Tuning a nanobody against a bacterial SUF assembly protein

The starting design was a 115-residue nanobody, modelled against the loops and short helical stretches of a bacterial SUF system Fe-S cluster assembly protein. Every structure and outcome here was computed rather than measured, so the effects remain unverified predictions.

Target sequence: MDGSEDNGNQKSTVPNHTQICDEPEATGNGNSNLRNDIIAALREVYDPEIPLNVYDLGLIYKISVRPNCDVSIDMTLTSPNCPVAGSLPGEVESAAQSVDGVGKVSVDLVWDPPWDMDRMGEAAKLQLGLL

Starting nanobody: EVQLVESGGGLVQAGESLRLSCAASGSTFPATVAGWYRQPPGKQREGVAAILTNGMADYAESVKGRFAISKANAKNTVYLQMNSLRPEDTAVYYCKVYIGGRWYWGQGTQVTVSS

Structure prediction before any mutation:
């Protein structure tokens, strides 16, 4: 491949009518389209025991989108002894990776702060009968 | 087919205790979310207590410190210990559980607290 530049066109990113990642490095909200697409994908991932998706359950603590479209997700589980600890992060990674325009996805399990029911919004709590 | 059987209701005096049970049969899966609701006479049904598979529980403000929800996974049974009962706790109590991907309701058990 020495005869061609290996630049943004070759890096599997295809610049088109819009930036692949339009968030400036200096702000945290310029990637709202990509972030919203990631959130929508995460809403398709369900906890196998609690009948809510991982986003509405409050398991996703942070979604960071870098200028190169790499995505970092901090997530937790409802308990450290949760039997899905080995599989749910992989499902979150796969869902985020399925979003068009996303670069590399990394998912980190974090335990601090511990998950609490109050991370669910009022509508989600009502759906589970917690109010 | 899953069936829920509530028991433990009845007539008691204010200040006394009751323990409600909700036993699920017809499924090999444990309840992963369970709760108790009540419908006071002439009022809408309201949530009382709920418990998640990780053991965390939540309570209505009106019953905190007096009621305790628990579950015995081996028996697929949910309990509500009701202490320091008051006349305003009079209601039909229903359990609601999530088992095998579906929600189920019990038939209800009457609790009547006389002053």
């Amino acid at each position: 491949m020495d005869g061609s530049e290996d630049n943004g066109n070759q890096k599997s990113t295809v610049p088109n009518h819009t930036q692949i990642c339009d968030e400036p490095e200096a702000t945290g909200n310029g990637n709202s389209n990509l972030r919203n697409d990631i959130i929508a994908a995460l809403r398709e991932v369900y906890d196998p025991e609690i009948p809510l998706n991982v986003y509405d359950l409050g398991l996703i603590y942070k979604i960071s989108v870098r200028p190169n479209c790499d995505v970092s997700i901090d997530m937790t589980l409802t308990s450290p002894n949760c039997p899905v600890a080995g599989s749910l992060p992989g499902e979150v990674e796969s869902a985020a990776q399925s979003v068009d325009g996303v670069g590399k996805v990394s998912v980190d399990l974090v335990w601090d702060p511990p998950w609490d029911m109050d991370r669910m919004g009022e509508a989600a709590k009502l759906q589970l009968g917690l109010l | 087919e899953v069936q829920l059987v509530e028991s433990g209701g009845g007539l008691v005096q204010a200040g006394e205790s009751l323990r409600l049970s909700c036993a699920a049969s017809g499924s090999t899966f444990p309840a992963t979310v369970a709760g108790w609701y009540r419908q006071p006479p002439g009022k809408q049904r309201e949530g009382v207590a709920a418990i998640l598979t990780n053991g965390m529980a939540d309570y209505a403000e009106s019953v905190k410190g007096r009621f305790a929800i628990s579950k015995a996974n081996a028996k697929n049974t949910v309990y509500l210990q009701m202490n320091s009962l008051r006349p305003e706790d009079t209601a039909v109590y229903y359990c609601k559980v999530y088992i095998g991907g579906r929600w189920y309701w019990g038939q209800g058990t009457q609790v009547t607290v006389s002053s």

Residues are numbered sequentially along each chain, not by an antibody scheme. In the nanobody's CDR1, T32 hydrogen-bonded to the backbone of target E49, and V33 leaned on target I50. In CDR2, A50 lay against target L130, L52 against target I50, W115 and M117, and M56 against target W115 and D116. T53 touched target E49, N54 hydrogen-bonded to the backbone of target T78, and D58 rested on target M117 while forming a salt bridge with target K125.

From CDR3, Y98 and W103 met target P51, with W103 also reaching target L128. Framework residue Y37 hydrogen-bonded to the backbone of target G129. Each round swapped nanobody residues in the best design so far and was judged against that design.

What T32→I + A57→P did to predicted binding in round 1 was weaken it sharply. The model could no longer place the nanobody with confidence. T32 had hydrogen-bonded to target E49, while A57 only grazed target M117. Isoleucine lacks threonine's hydroxyl and proline restricts the backbone, so either swap could have been responsible.

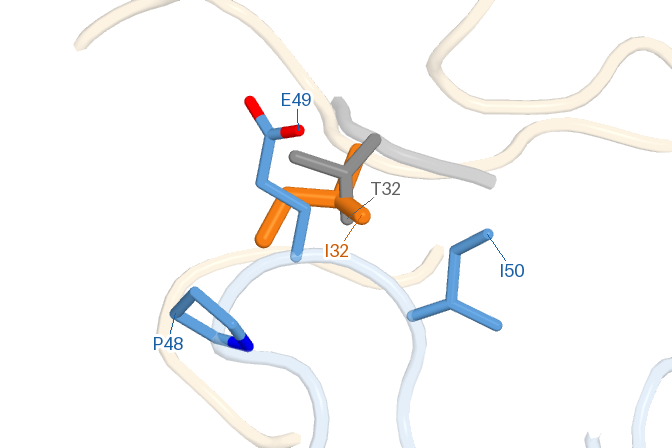
T32→I near target P48, E49 and I50, with the variant laid onto the earlier pose, the old side chain in gray, the new one in orange and target residues in blue. Each close-up shows one of several predicted models, with close polar atoms joined by dashes; the discussion ignores those that don't recur across predictions.

When round 2 introduced Y59→D + Y98→W, what we saw was tighter predicted binding. In CDR3, W98 kept the tyrosine's contact with target P51, offering a broader aromatic face to the proline ring. In CDR2, D59 brushed target L130, where Y59 had made no lasting contact. Elsewhere, Y37 gained a hydrogen bond to the backbone of target Q127, T32 stopped nestling against target E49, and D58 lost its salt bridge. Neither swap can take the credit alone, and both were carried forward in the best design so far.

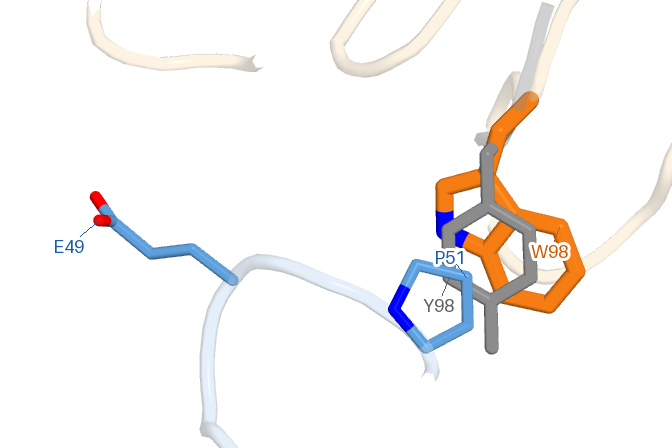
Y98→W beside target E49 and P51.

The predicted binding verdict for round 3, D58→F + D59→G: much worse. No reliable binding position emerged. D58 had been lying against target M117 and L130, close to the like charge of target D118. Phenylalanine removed that potential repulsion but added a bulky ring, while glycine may have loosened the neighbouring backbone.

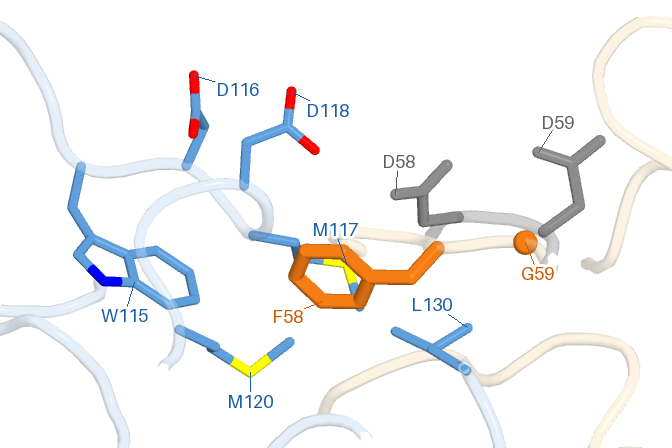
D58→F + D59→G laid onto the earlier pose, with target W115, D116, M117, D118, M120 and L130.

Predicted affinity following D58→L in round 4 fell steeply from that of the best design so far. Leucine looks like a natural partner for target M117 and L130, yet the model found no convincing way to seat this variant. The aspartate apparently contributed something its contacts did not reveal, perhaps support for the shape of CDR2.

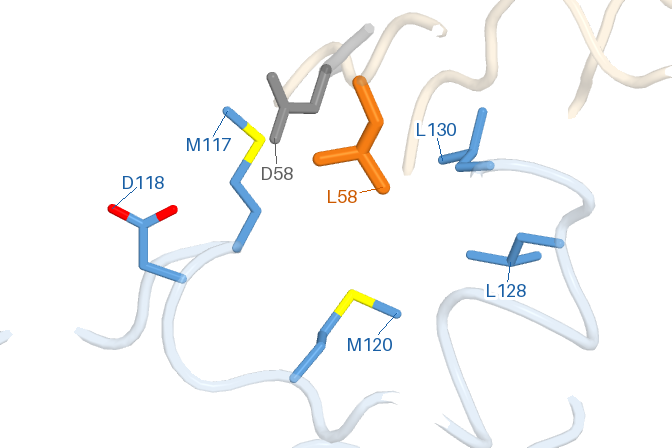
D58→L among target M117, D118, M120, L128 and L130.

What A50→W did in round 5 was greatly weaken predicted binding. The nanobody's alanine had sat against target L128 and L130, and with tryptophan there the placement became uncertain. A likely reading is that these leucines already came close enough to meet a methyl group, leaving little room for a double ring.

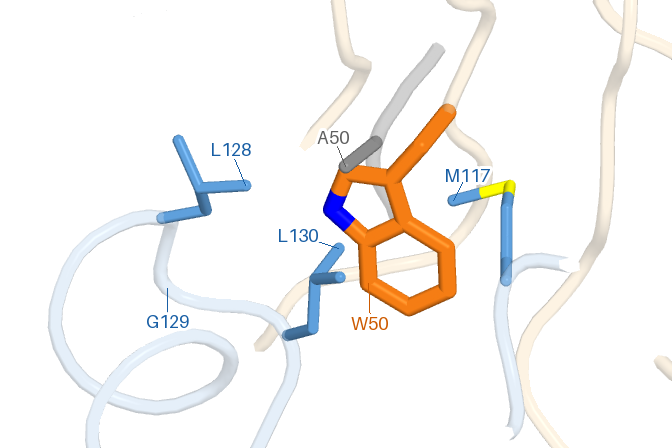
A50→W facing target M117, L128, G129 and L130.

With M56→L + W103→V in round 6, we saw far looser predicted binding. The complex had no dependable arrangement. M56 had lain along target W115 and M117, and W103 had covered target P51. Leucine is branched and less adaptable than methionine, and valine has much less reach than tryptophan, so both contacts may have suffered.

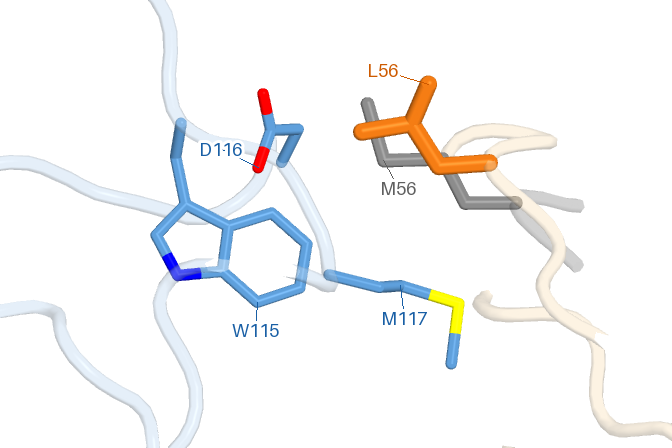
M56→L next to target W115, D116 and M117.

The verdict on L52→E in round 7: predicted binding worsened drastically. L52 had occupied a hydrophobic patch formed by target I50, W115 and M117, and the glutamate variant could not be docked with any certainty. Burying a charge among those side chains would mean stripping away its water with little compensation.

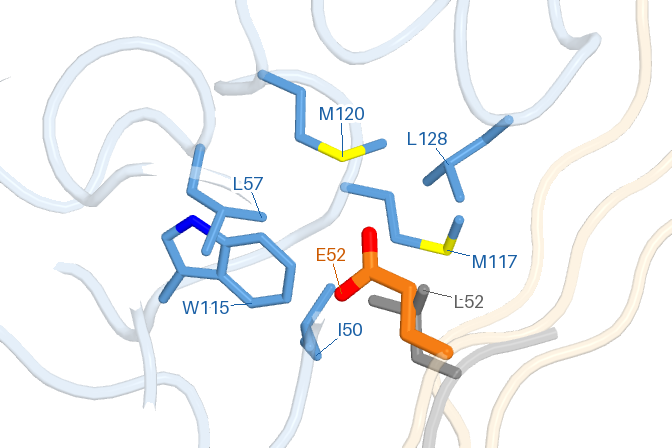
L52→E laid onto the earlier pose, amid target I50, L57, W115, M117, M120 and L128.

After M56→Y + D58→A in round 8, predicted affinity dropped far below that of the best design so far. Again the model settled on no trustworthy fit. Tyrosine put a rigid ring where methionine had followed target W115 and M117, and alanine shortened the side chain that had met target M117 and L130. Their effects could not be separated.

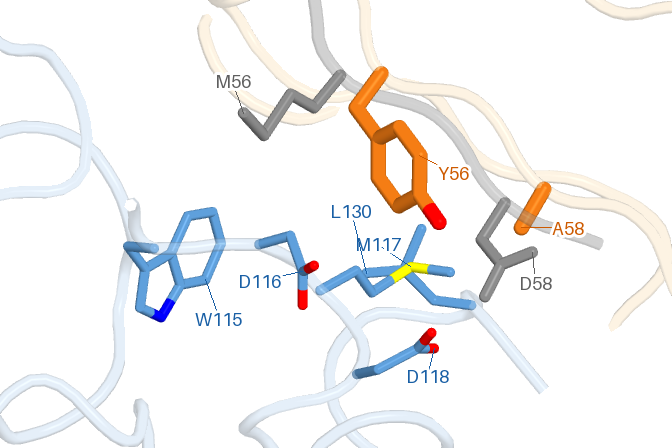
M56→Y + D58→A with target W115, D116, M117, D118 and L130.

What A50→V + L52→W did in round 9 was weaken predicted binding severely. How the two proteins met was left unresolved. Both swaps stayed hydrophobic but added volume, one facing target L128 and L130 and the other facing target I50, W115 and M117. Crowding at either site is a plausible cause.

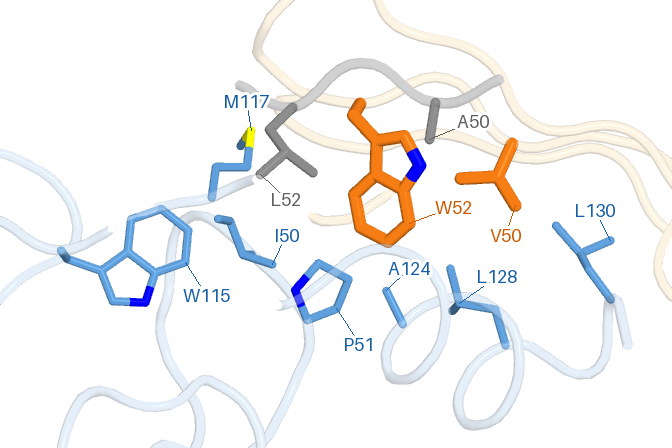
A50→V + L52→W near target I50, P51, W115, M117, A124, L128 and L130.

When round 10 brought in K96→D, the prediction was much looser binding. This CDR3 lysine had only skimmed target Q127, yet the variant had no credible docking position. So faint a contact does not explain the loss. Reversing the charge may have disturbed the base of CDR3 or been unfavourable near an acidic target.

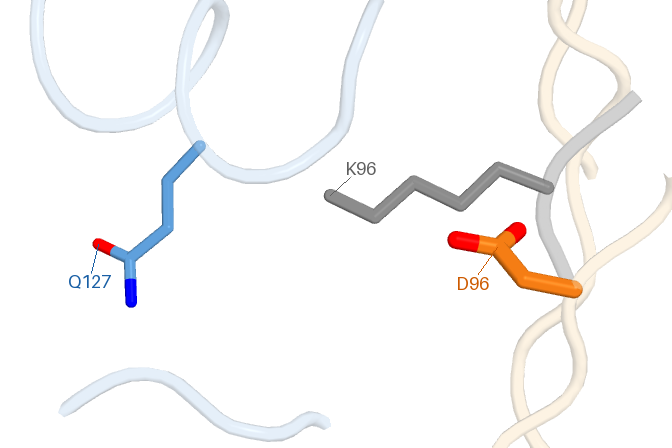
K96→D near target Q127.

The predicted verdict for L52→Y in round 11: far worse binding. Leucine's contacts with target I50, W115 and M117 gave way to an uncertain placement. Tyrosine is larger, flatter and polar at its tip. Taken with the glutamate and tryptophan variants, this suggested that the patch suits a medium-sized, wholly nonpolar side chain.

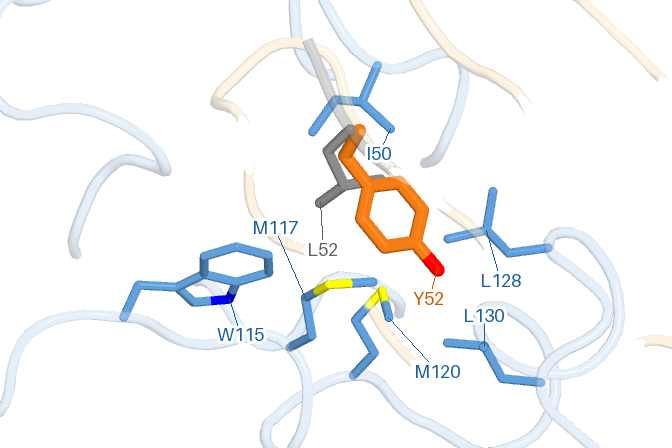
L52→Y laid onto the earlier pose, with target I50, W115, M117, M120, L128 and L130.

Predicted affinity following A50→L + T53→S in round 12 decreased relative to the best design so far. The nanobody's L50 still met target L128 and L130, and S53 added a hydrogen bond to target E49. T32 also settled against target E49, and W103 against target L128. However, Y37 lost its hydrogen bonds to the backbone of target Q127 and G129. The bigger residue at position 50 may have nudged that stretch out of place, though the serine could also have played a part.

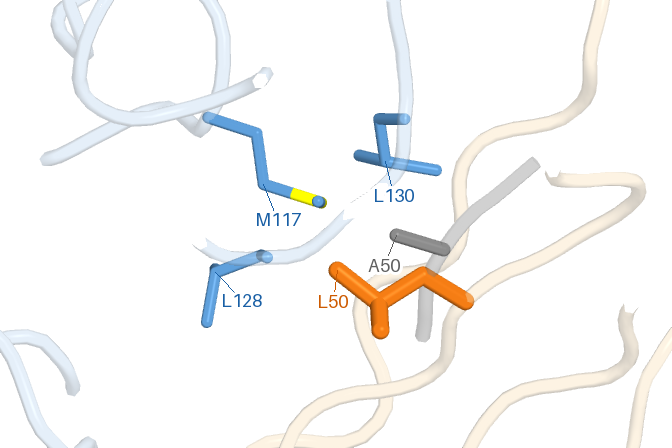
A50→L against target M117, L128 and L130.

What D58→S did to predicted binding in round 13 was weaken it. Serine removed the like-charge pairing with target D118 and hydrogen-bonded to the backbone of target L130, but gave up the contact with target M117. T32 moved against target E49, while Y37 again lost its bonds to target Q127 and G129. The new hydrogen bond apparently did not make up for those losses.

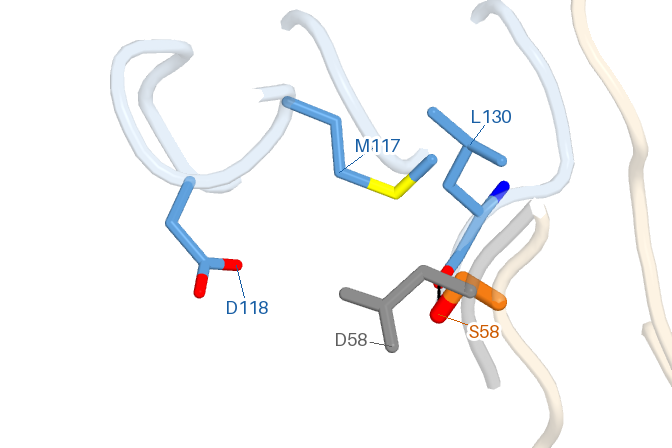
D58→S with target M117, D118 and L130.

Round 14 introduced D59→T, and we saw much looser predicted binding. D59 had made only glancing contact with target L130, and threonine made no consistent contact at all. That small difference hardly accounts for the size of the drop, so the aspartate may have mattered through its charge or its effect on the nanobody's own shape.

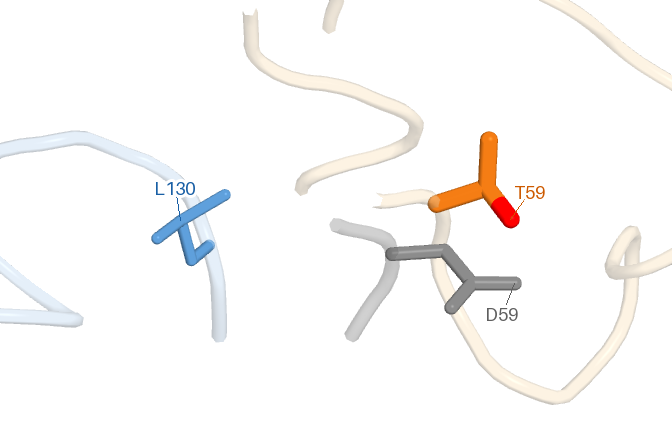
D59→T near target L130.

The binding verdict for D58→V + W103→Q in round 15: predicted to be far worse. The model could not position this variant reliably. Valine replaced the aspartate beside target M117 and L130, while glutamine replaced the aromatic surface over target P51 with a polar amide. Position 58 had already proved sensitive by itself, so the loss could not be pinned on position 103.

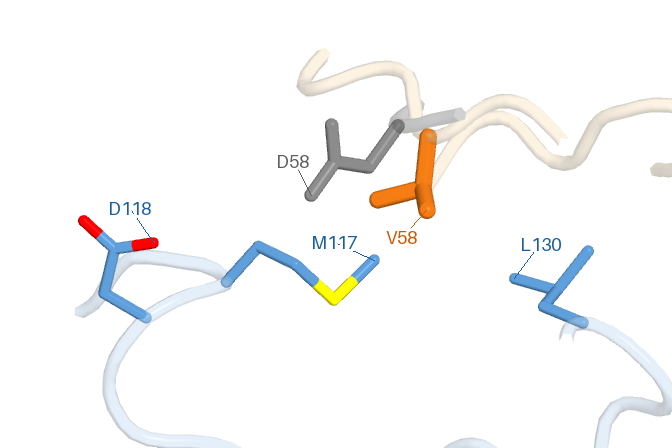
D58→V beside target M117, D118 and L130.

Following T53→H in round 16, predicted affinity increased over that of the best design so far. At this CDR2 position, threonine had touched only target E49. Histidine kept that contact, extended to target I50 and hydrogen-bonded to target T78, while T32 regained its close fit against target E49. A ring that offers both a flat face and polar nitrogens seems well matched to this partly polar site. The swap was carried forward.

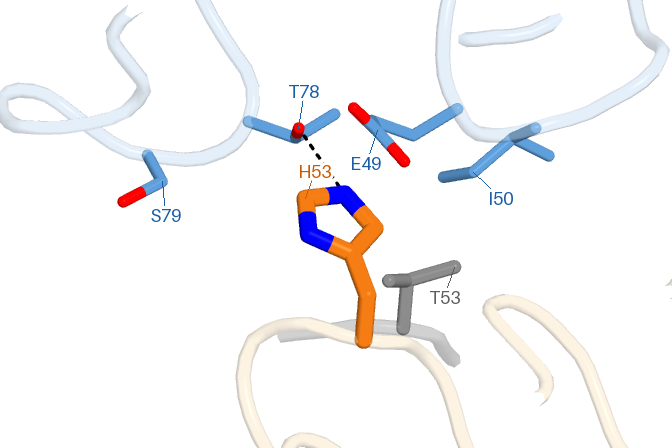
T53→H among target E49, I50, T78 and S79.

What A50→L did in round 17, now alone and alongside H53, was weaken predicted binding considerably. Alanine had touched just target L130 in this design, whereas leucine reached target M117 and L128 as well. Y37 gained a hydrogen bond to the backbone of target L128 and W103 met the same residue, but framework A60 lost contact with target L130. The added contacts do not explain the decline, although it fits the idea that any extra bulk at position 50 strains the fit.

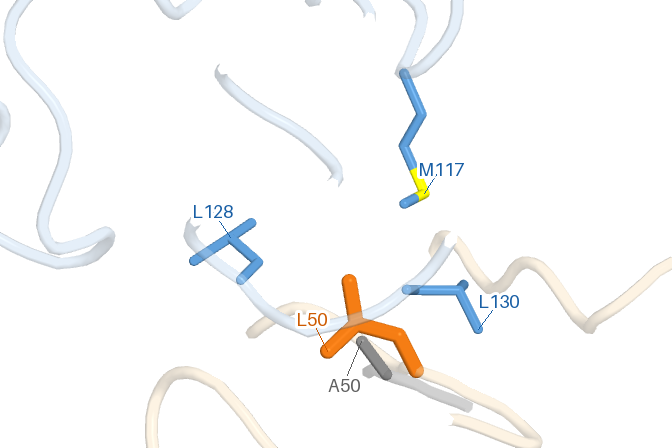
A50→L surrounded by target M117, L128 and L130.

The best design overall came from round 16 and carried T53→H + Y59→D + Y98→W. It was predicted to bind far better than the starting nanobody, with moderate confidence in its modelled interface.

Final nanobody: EVQLVESGGGLVQAGESLRLSCAASGSTFPATVAGWYRQPPGKQREGVAAILHNGMADDAESVKGRFAISKANAKNTVYLQMNSLRPEDTAVYYCKVWIGGRWYWGQGTQVTVSS

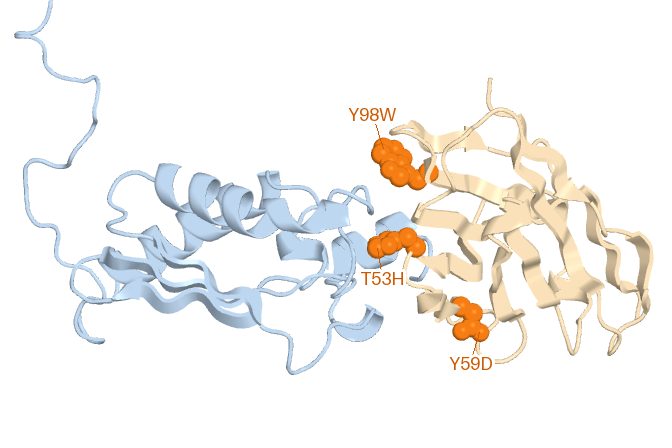
The whole final complex, with the target in pale blue, the nanobody in pale orange and the side chains that differ from the start as orange spheres.

For this target, the predictions favor a closely fitted hydrophobic centre. That means leucine at nanobody position 52 against target I50, W115 and M117, and a small alanine at position 50 against target L130. Around the target's E49 and T78 they favor hydrogen-bonding partners, with histidine at 53 joining T32 and N54. Tryptophans at 98 and 103 covered target P51 and a flexible methionine at 56 lay along target W115 to M117, although those positions were only ever changed in pairs of swaps.

The predictions also favor keeping D58, despite its acidic neighbour on the target, along with D59 and K96, despite their slight or absent contacts. The changes to avoid are extra bulk at 50, a charge or an aromatic ring at 52, a hydrophobic replacement at 58 and a charge reversal at 96.